# Design review of a minibinder against an LprI-like protein

The target was the lysozyme inhibitor LprI-like N-terminal domain-containing protein from Alphaproteobacteria.

Target sequence: MFALILVGSLLASSQVKPSSQAEVRDICSLQNFSQVAFGNCLKAYVGESATRLATAERDAVARIENWDEDVRYRAQARGALATSNAEFLRFRARECGFASALAGGSIGTAREHWQLACVYELNISRAASLDGFVAGLPQRGS

Starting binder, the first reference: DQREAAKKLFEKAIEKLKEPGSKNPEARRKIKILARLILSFADRGIITKEEADYFLRKVKALE

Folding the sequences together gives this model.
């Protein structure tokens, strides 16, 4: 019996999903009137994006492991995914370090806020990319 | 759903910007941000064009 996940639906209906770092900053700016509250809003979105990314990574592994293909090529894809994930983390650190630097040197909280918005965008974009890569893999038993 | 969450975001933002102490330059910047976000969400199909027109009329009343 399919159990409707109403709790998940309620959470989705109570929060907008920004599609870019500019959007997440705009949404958090509209909802919050202090720098502390603005920062906490960004951190919450980053937390959600990290969960979204972790889910996409886990699902990508599962789809590769159940790929209707020879075990050798499934193993090669798993290795390529692991390497790609590691390079993504390095790229994200460097890219969002650059974004942070563009906020200037005089206000530490501004640098953190620009970094957080950048991390959010890269996480959701990477998650969508992973989903797209594996969506078409023929699955055994399907 | 994301549509209802977006509408709640806009209603709440408009209500906050109606408050008597909200006529400073910071509030004017937020009015511009709000208008931009409404247009973006309509363009992304999160809200309908009719809903966007409704919210933009309310934003115009804020100046």
């Amino acid at each position: 019996m399919f159990a409707l996940i109403l709790v998940g639906s309620l959470l989705a209906s109570s929060q907008v999903k920004p599609s870019s770092q500019a959007e997440v900053r705009d949404i958090c700016s509209l909802q919050n009137f202090s720098q502390v509250a603005f920062g906490n809003c960004l951190k919450a979105y980053v937390g959600e994006s990290a969960t979204r990314l972790a889910t996409a990574e886990r699902d990508a592994v599962a789809r590769i492991e159940n790929w209707d293909e020879d075990v050798r090529y499934r193993a090669q894809a798993r290795g390529a995914l692991a390497t790609s994930n590691a390079e993504f983390l390095r790229f994200r650190a460097r890219e969002c370090g650059f974004a942070s630097a563009l906020a200037g040197g005089s206000i530490g909280t501004a640098r953190e806020h620009w970094q957080l918005a950048c991390v959010y965008e890269l996480n959701i974009s990477r998650a969508a990319s992973l989903d797209g890569f594996v969506a078409g893999l023929p699955q055994r038993g399907s | 759903d994301q549509r209802e969450a977006a509408k709640k975001l806009f209603e709440k933002a408009i209500e906050k910007l109606k408050e008597p102490g909200s006529k400073n330059p910071e509030a004017r910047r937020k009015i511009k941000i709000l208008a931009r976000l409404i247009l973006s969400f309509a363009d992304r199909g999160i809200i309908t064009k009719e809903e966007a027109d409704y919210f933009l009329r309310k934003v115009k009343a804020l100046e």

Every structure and outcome here was computed, and none was measured in a laboratory.

1. The short version for R44N was far worse predicted binding. Arg44, on the binder's second helix, had formed a salt bridge with target Glu23. Asparagine is shorter and uncharged, which may explain why the candidate could not be placed reliably on the target. The reference stood.

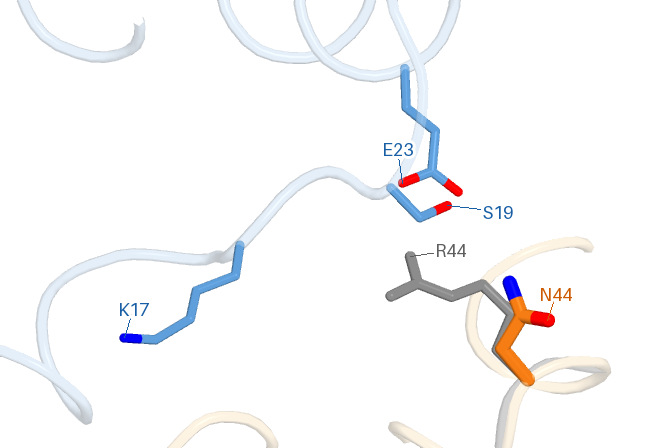
R44N laid onto the reference pose, with the old side chain gray, the new one orange, and target Lys17, Ser19 and Glu23 blue. Only one of the repeated predictions is pictured each time, with dashes for its possible hydrogen bonds; the text follows the consensus of the predictions, so the two can differ.

2. The binder bearing D1P and K16R was predicted to perform like the reference. Asp1, at the binder's tip, had only grazed the target, and proline made no lasting contact. On the first helix, Arg16 kept lysine's charge and its packing against target Phe33, adding a hydrogen bond to the backbone of target Gln31. Neither replacement was kept.

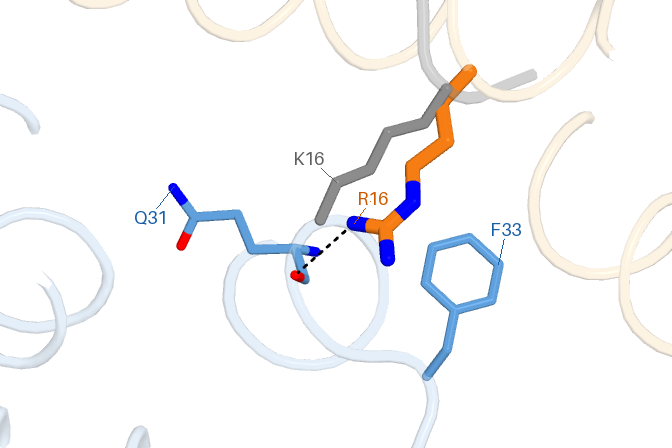
K16R with target Gln31 and Phe33.

3. With Q2E in place, the binder was expected to bind more tightly, and it became the reference. Like the similarly shaped glutamine, Glu2 on the first helix lay against target Val16 and Lys17 and hydrogen-bonded to the latter's backbone. Its negative charge may have suited that lysine. Binder Phe41 also gained packing against target Glu23 and Ile27.

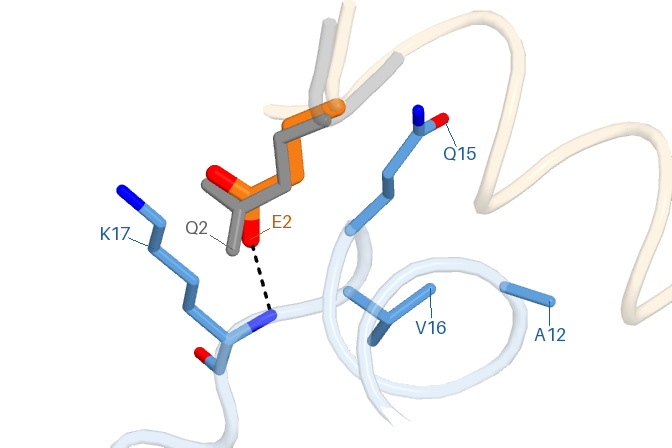
Q2E with target Gln15, Val16 and Lys17.

4. For A5P, L9I, I33E and L34D, the prediction was far worse binding, and all were dropped. No dependable pose emerged. Binder Ala5 had touched target Gln15, binder Leu9 had met target Ile27 and Gln31, and binder Ile33 and Leu34 had both rested on target Leu30. Proline in a helix and two acids beside a leucine were plausible causes, but could not be separated.

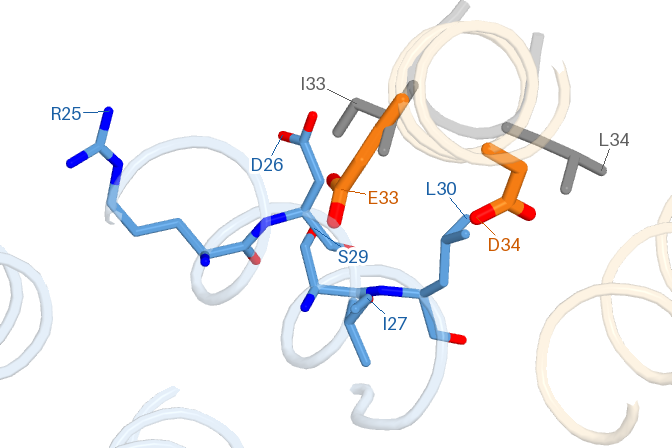
I33E and L34D laid onto the reference pose, with target Asp26, Ser29 and Leu30.

5. The candidate bearing L34F and L37F fell far below the reference in predicted binding and was set aside. Both second-helix leucines had packed against target Leu30, with Leu37 also meeting target Glu23, Asp26 and Ile27. Two rigid rings may have crowded this patch, though the pose was too uncertain to tell.

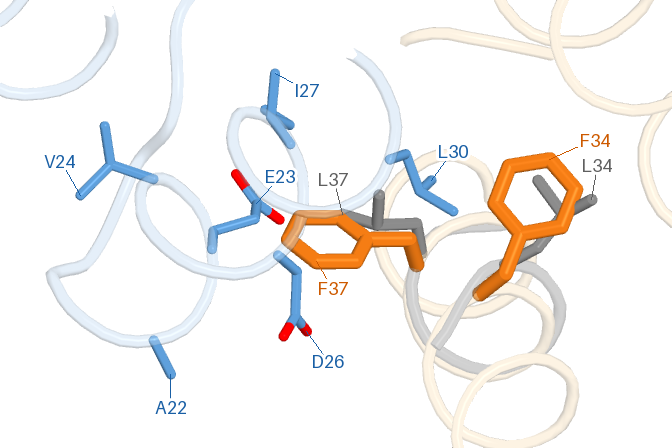
L34F and L37F laid onto the reference pose, with target Glu23, Asp26, Ile27 and Leu30.

6. Once L9F, K16R, I33L and R44M were made, modelled binding was far looser, and the pose changed. Binder Met44 lay against target Ser14, without arginine's salt bridge to target Glu23. Binder Phe9 reached target Val7 and Leu11, binder Arg16 moved to target Asn32, and binder position 33 left target Leu30. Losing the charged anchor may have allowed the shift. The reference was unchanged.

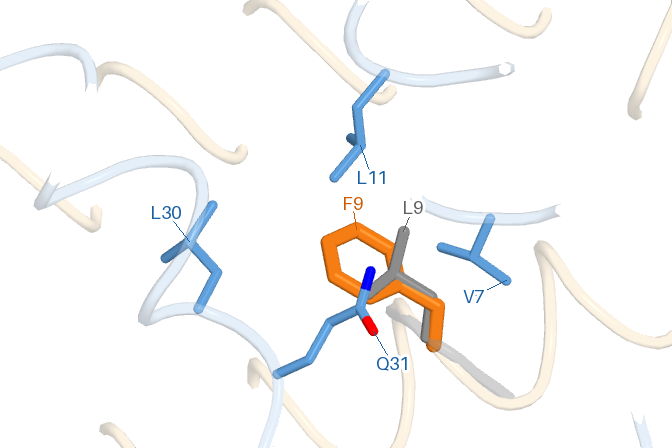
L9F, with the old binder laid onto the new pose, beside target Val7, Leu11, Leu30 and Gln31.

7. The verdict on L9I, K30A, F41V and R44W was far worse predicted binding, with no trustworthy pose, so none was retained. On the binder's second helix, Lys30 had hydrogen-bonded to the target backbone, Phe41 had covered target Val16, Glu23 and Ile27, and Arg44 had paired with target Glu23. Shrinking the first two and neutralizing the third probably removed several supports at once.

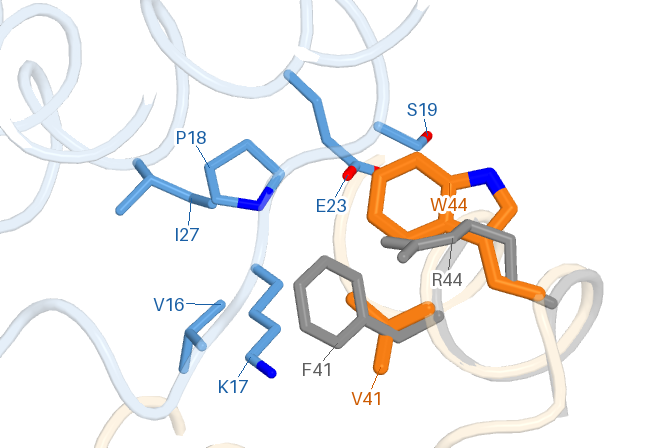
R44W and F41V laid onto the reference pose, with target Val16, Lys17, Glu23 and Ile27.

8. The binder bearing P20I and I33D outperformed the reference in the prediction and succeeded it. Ile20, on the first helix, reached target Phe33, giving hydrophobic contact where proline had held none. Binder Asp33 gave up isoleucine's packing against target Asp26 and Leu30 and put a like charge near that aspartate, which hardly explains a gain. Elsewhere, binder Lys30 added a hydrogen bond to target Ser29, and binder Ser40 packed against target Glu23. Neither replacement could be credited alone.

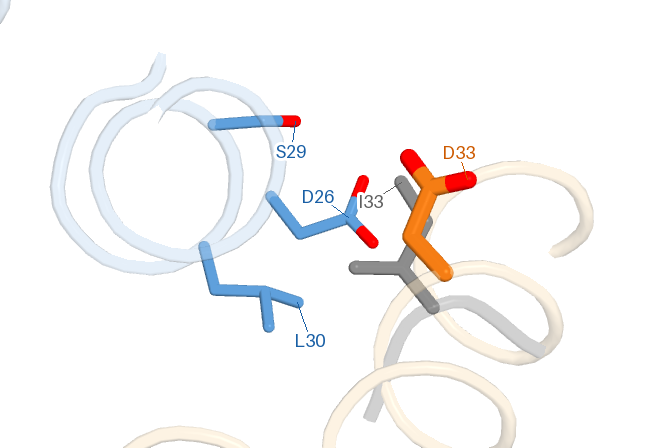
I33D with target Asp26, Ser29 and Leu30.

9. With R44N made in this new reference, the binder was expected to bind far more loosely. Arg44 had formed a salt bridge with target Glu23 and hydrogen bonds to target Ser19 and the Lys17 backbone. Asparagine managed only a hydrogen bond to Glu23, suggesting that polarity could not substitute for reach and charge. Arginine stayed.

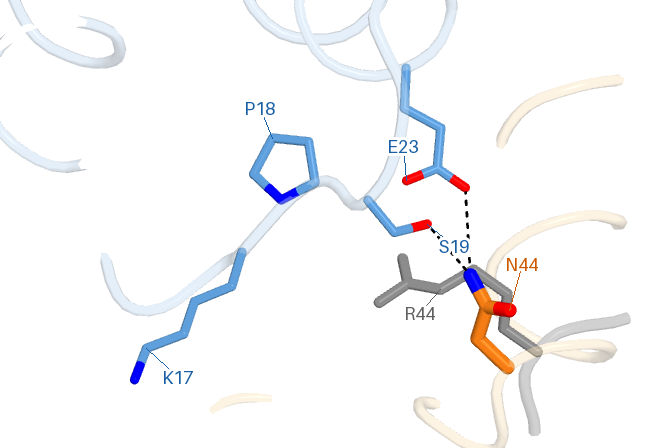
R44N with target Lys17, Ser19 and Glu23.

10. The short version for R44Y was far worse computed binding, and it was discarded. Tyrosine merely brushed target Ser19 and Glu23, and binder Ser40 and Phe41 lost packing against that glutamate. The neutral ring apparently could not reproduce arginine's network, and a new contact between binder Leu17 and target Phe33 did not compensate.

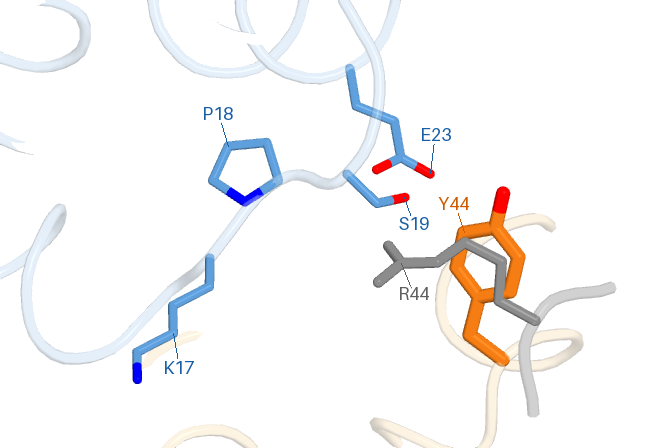
R44Y with target Lys17, Ser19 and Glu23.

11. The candidate bearing E2R and S40A was predicted to underperform the reference and was not kept. Binder Arg2 skimmed target Val16 and lost the backbone bond to target Lys17, perhaps through charge repulsion. Ala40, on the second helix, still touched target Glu23 but lacked serine's hydroxyl for hydrogen bonding. Either loss could have mattered.

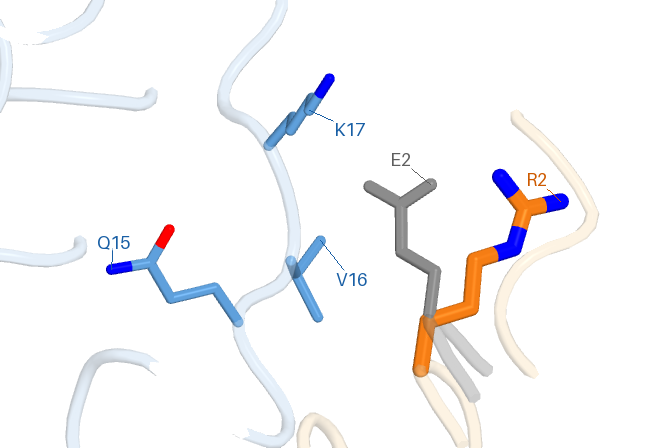
E2R with target Gln15, Val16 and Lys17.

12. Once A5L, K23E, E26L and V59A were introduced, predicted binding tightened, and this candidate became the reference. On the first helix, Leu5 extended alanine's contact with target Gln15 to target Ser14, although binder Glu2 lost its backbone hydrogen bond. Binder positions 23, 26 and 59, in a loop and the second and third helices, stayed off the interface. Leucine's greater reach was a plausible cause, but was not isolated.

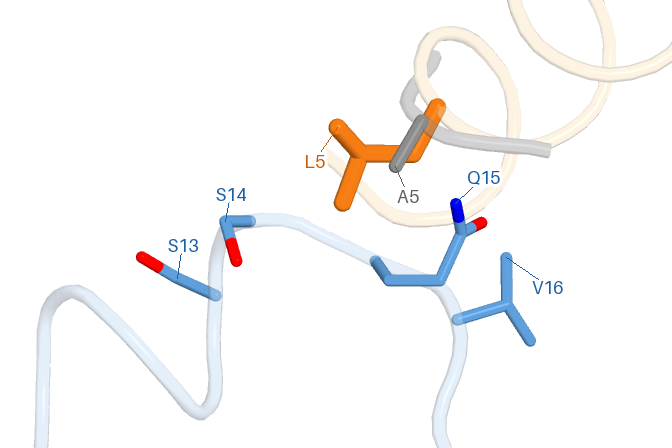
A5L with target Ser14 and Gln15.

13. For R36L and R44H, the prediction was far worse binding with no reliable placement, so the reference stood. The two second-helix arginines had formed salt bridges with target Asp26 and Glu23, respectively. Nonpolar leucine and short, mostly neutral histidine probably left those acids without partners.

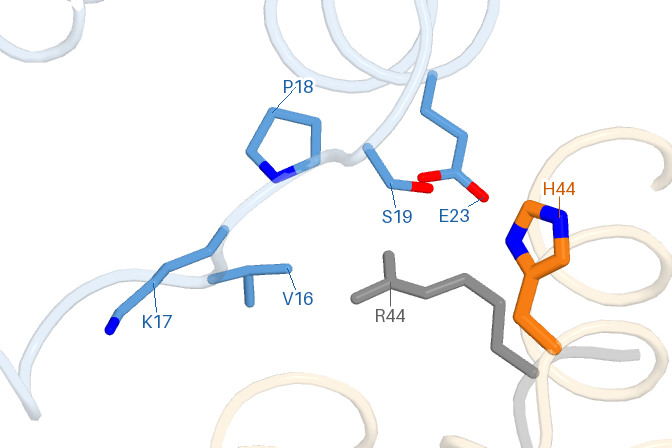
R44H laid onto the reference pose, with target Lys17, Ser19 and Glu23.

14. The binder bearing K30F trailed the reference by far in modelled binding and was dropped. Phenylalanine preserved packing against target Phe33 but lost lysine's hydrogen bonds to the backbone of target Ser29 and Asn32. This suggested that the amine supplied something packing alone could not.

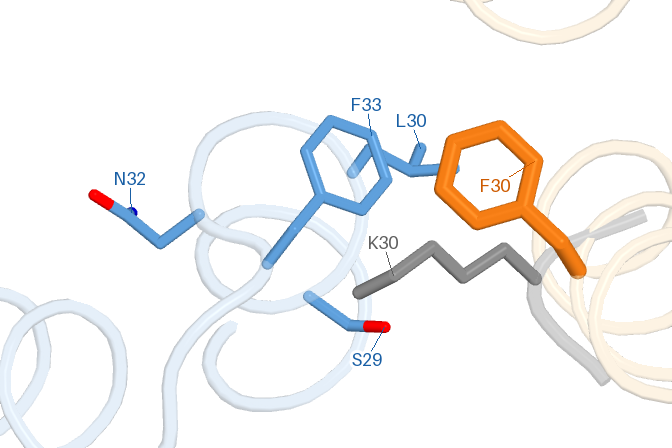
K30F with target Ser29, Asn32 and Phe33.

15. With L9F, A13L, I20R and L34F in place, the binder was expected to bind more loosely, and none was carried forward. Binder Phe9 added packing against target Val16 and Ile27, binder Leu13 and Phe34 still met target Leu30, and binder Arg20 still met target Phe33. However, binder Glu2 left target Val16, and binder Asp33 lost a hydrogen bond to target Ser29. The added bulk may have disturbed the fit.

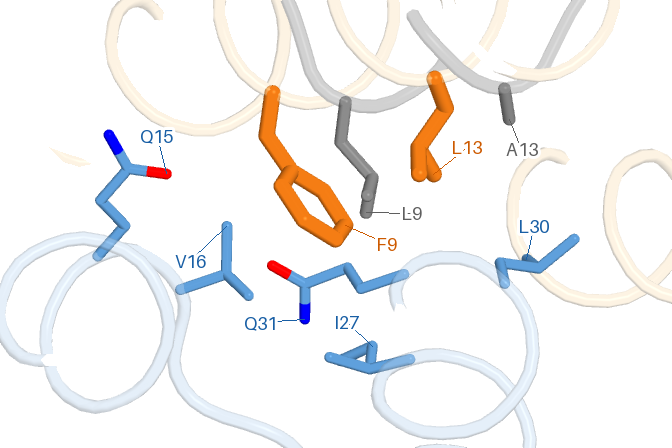
L9F and A13L with target Val16, Ile27, Leu30 and Gln31.

16. The verdict on E2I, D33R, L34W and F41Y was far worse predicted binding, leaving the reference in place. Binder Arg33 might have paired with target Asp26, but no credible pose formed. Tryptophan may have crowded target Leu30, or tyrosine's hydroxyl may have fitted poorly near target Val16 and Ile27. The cause remained unresolved.

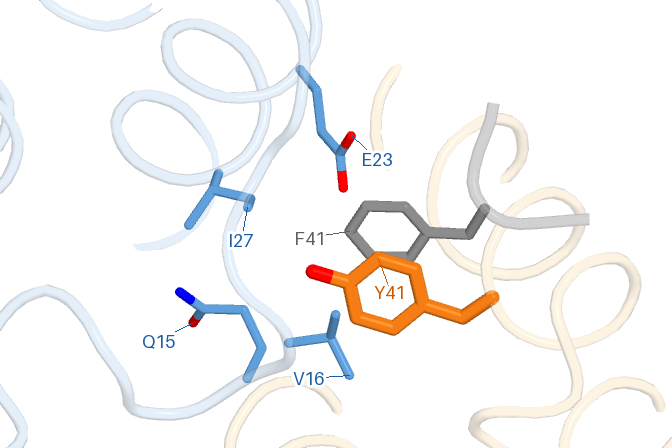
F41Y laid onto the reference pose, with target Val16, Glu23 and Ile27.

The best design carried Q2E, A5L, P20I, K23E, E26L, I33D and V59A, and was predicted to bind far better than the start, with a confidently modelled interface.

Final sequence: DERELAKKLFEKAIEKLKEIGSENPLARRKIKDLARLILSFADRGIITKEEADYFLRKAKALE

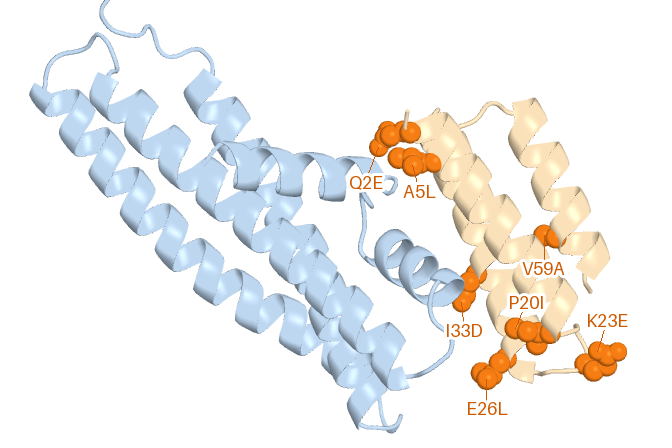
The final complex, with the target pale blue, the binder pale orange, and side chains that differ from the start as orange spheres.

The predictions favored long, positive side chains at two binder positions: Arg44 for target Glu23 and the Lys17 backbone, and Lys30 for the backbone of target Ser29 and Asn32. Single replacements supported both, along with glutamate over glutamine at binder position 2. Binder Arg36 and Ser40 supplied further partners for the target's acids, though neither was varied alone.

The favored packing was mostly nonpolar and moderate in size. Binder Ala13, Leu34 and Leu37 surrounded target Leu30, binder Phe41 and Ile46 met target Val16, and binder Lys16 and Ile20 met target Phe33. Binder Leu5 rested on target Ser14 and Gln15, and binder Leu9 on target Gln31. The predictions argued against replacing binder Arg44 or Lys30 and, less certainly because those replacements came in groups, against rings at binder positions 9, 34 and 37, an acid at 34, or a positive charge at 2.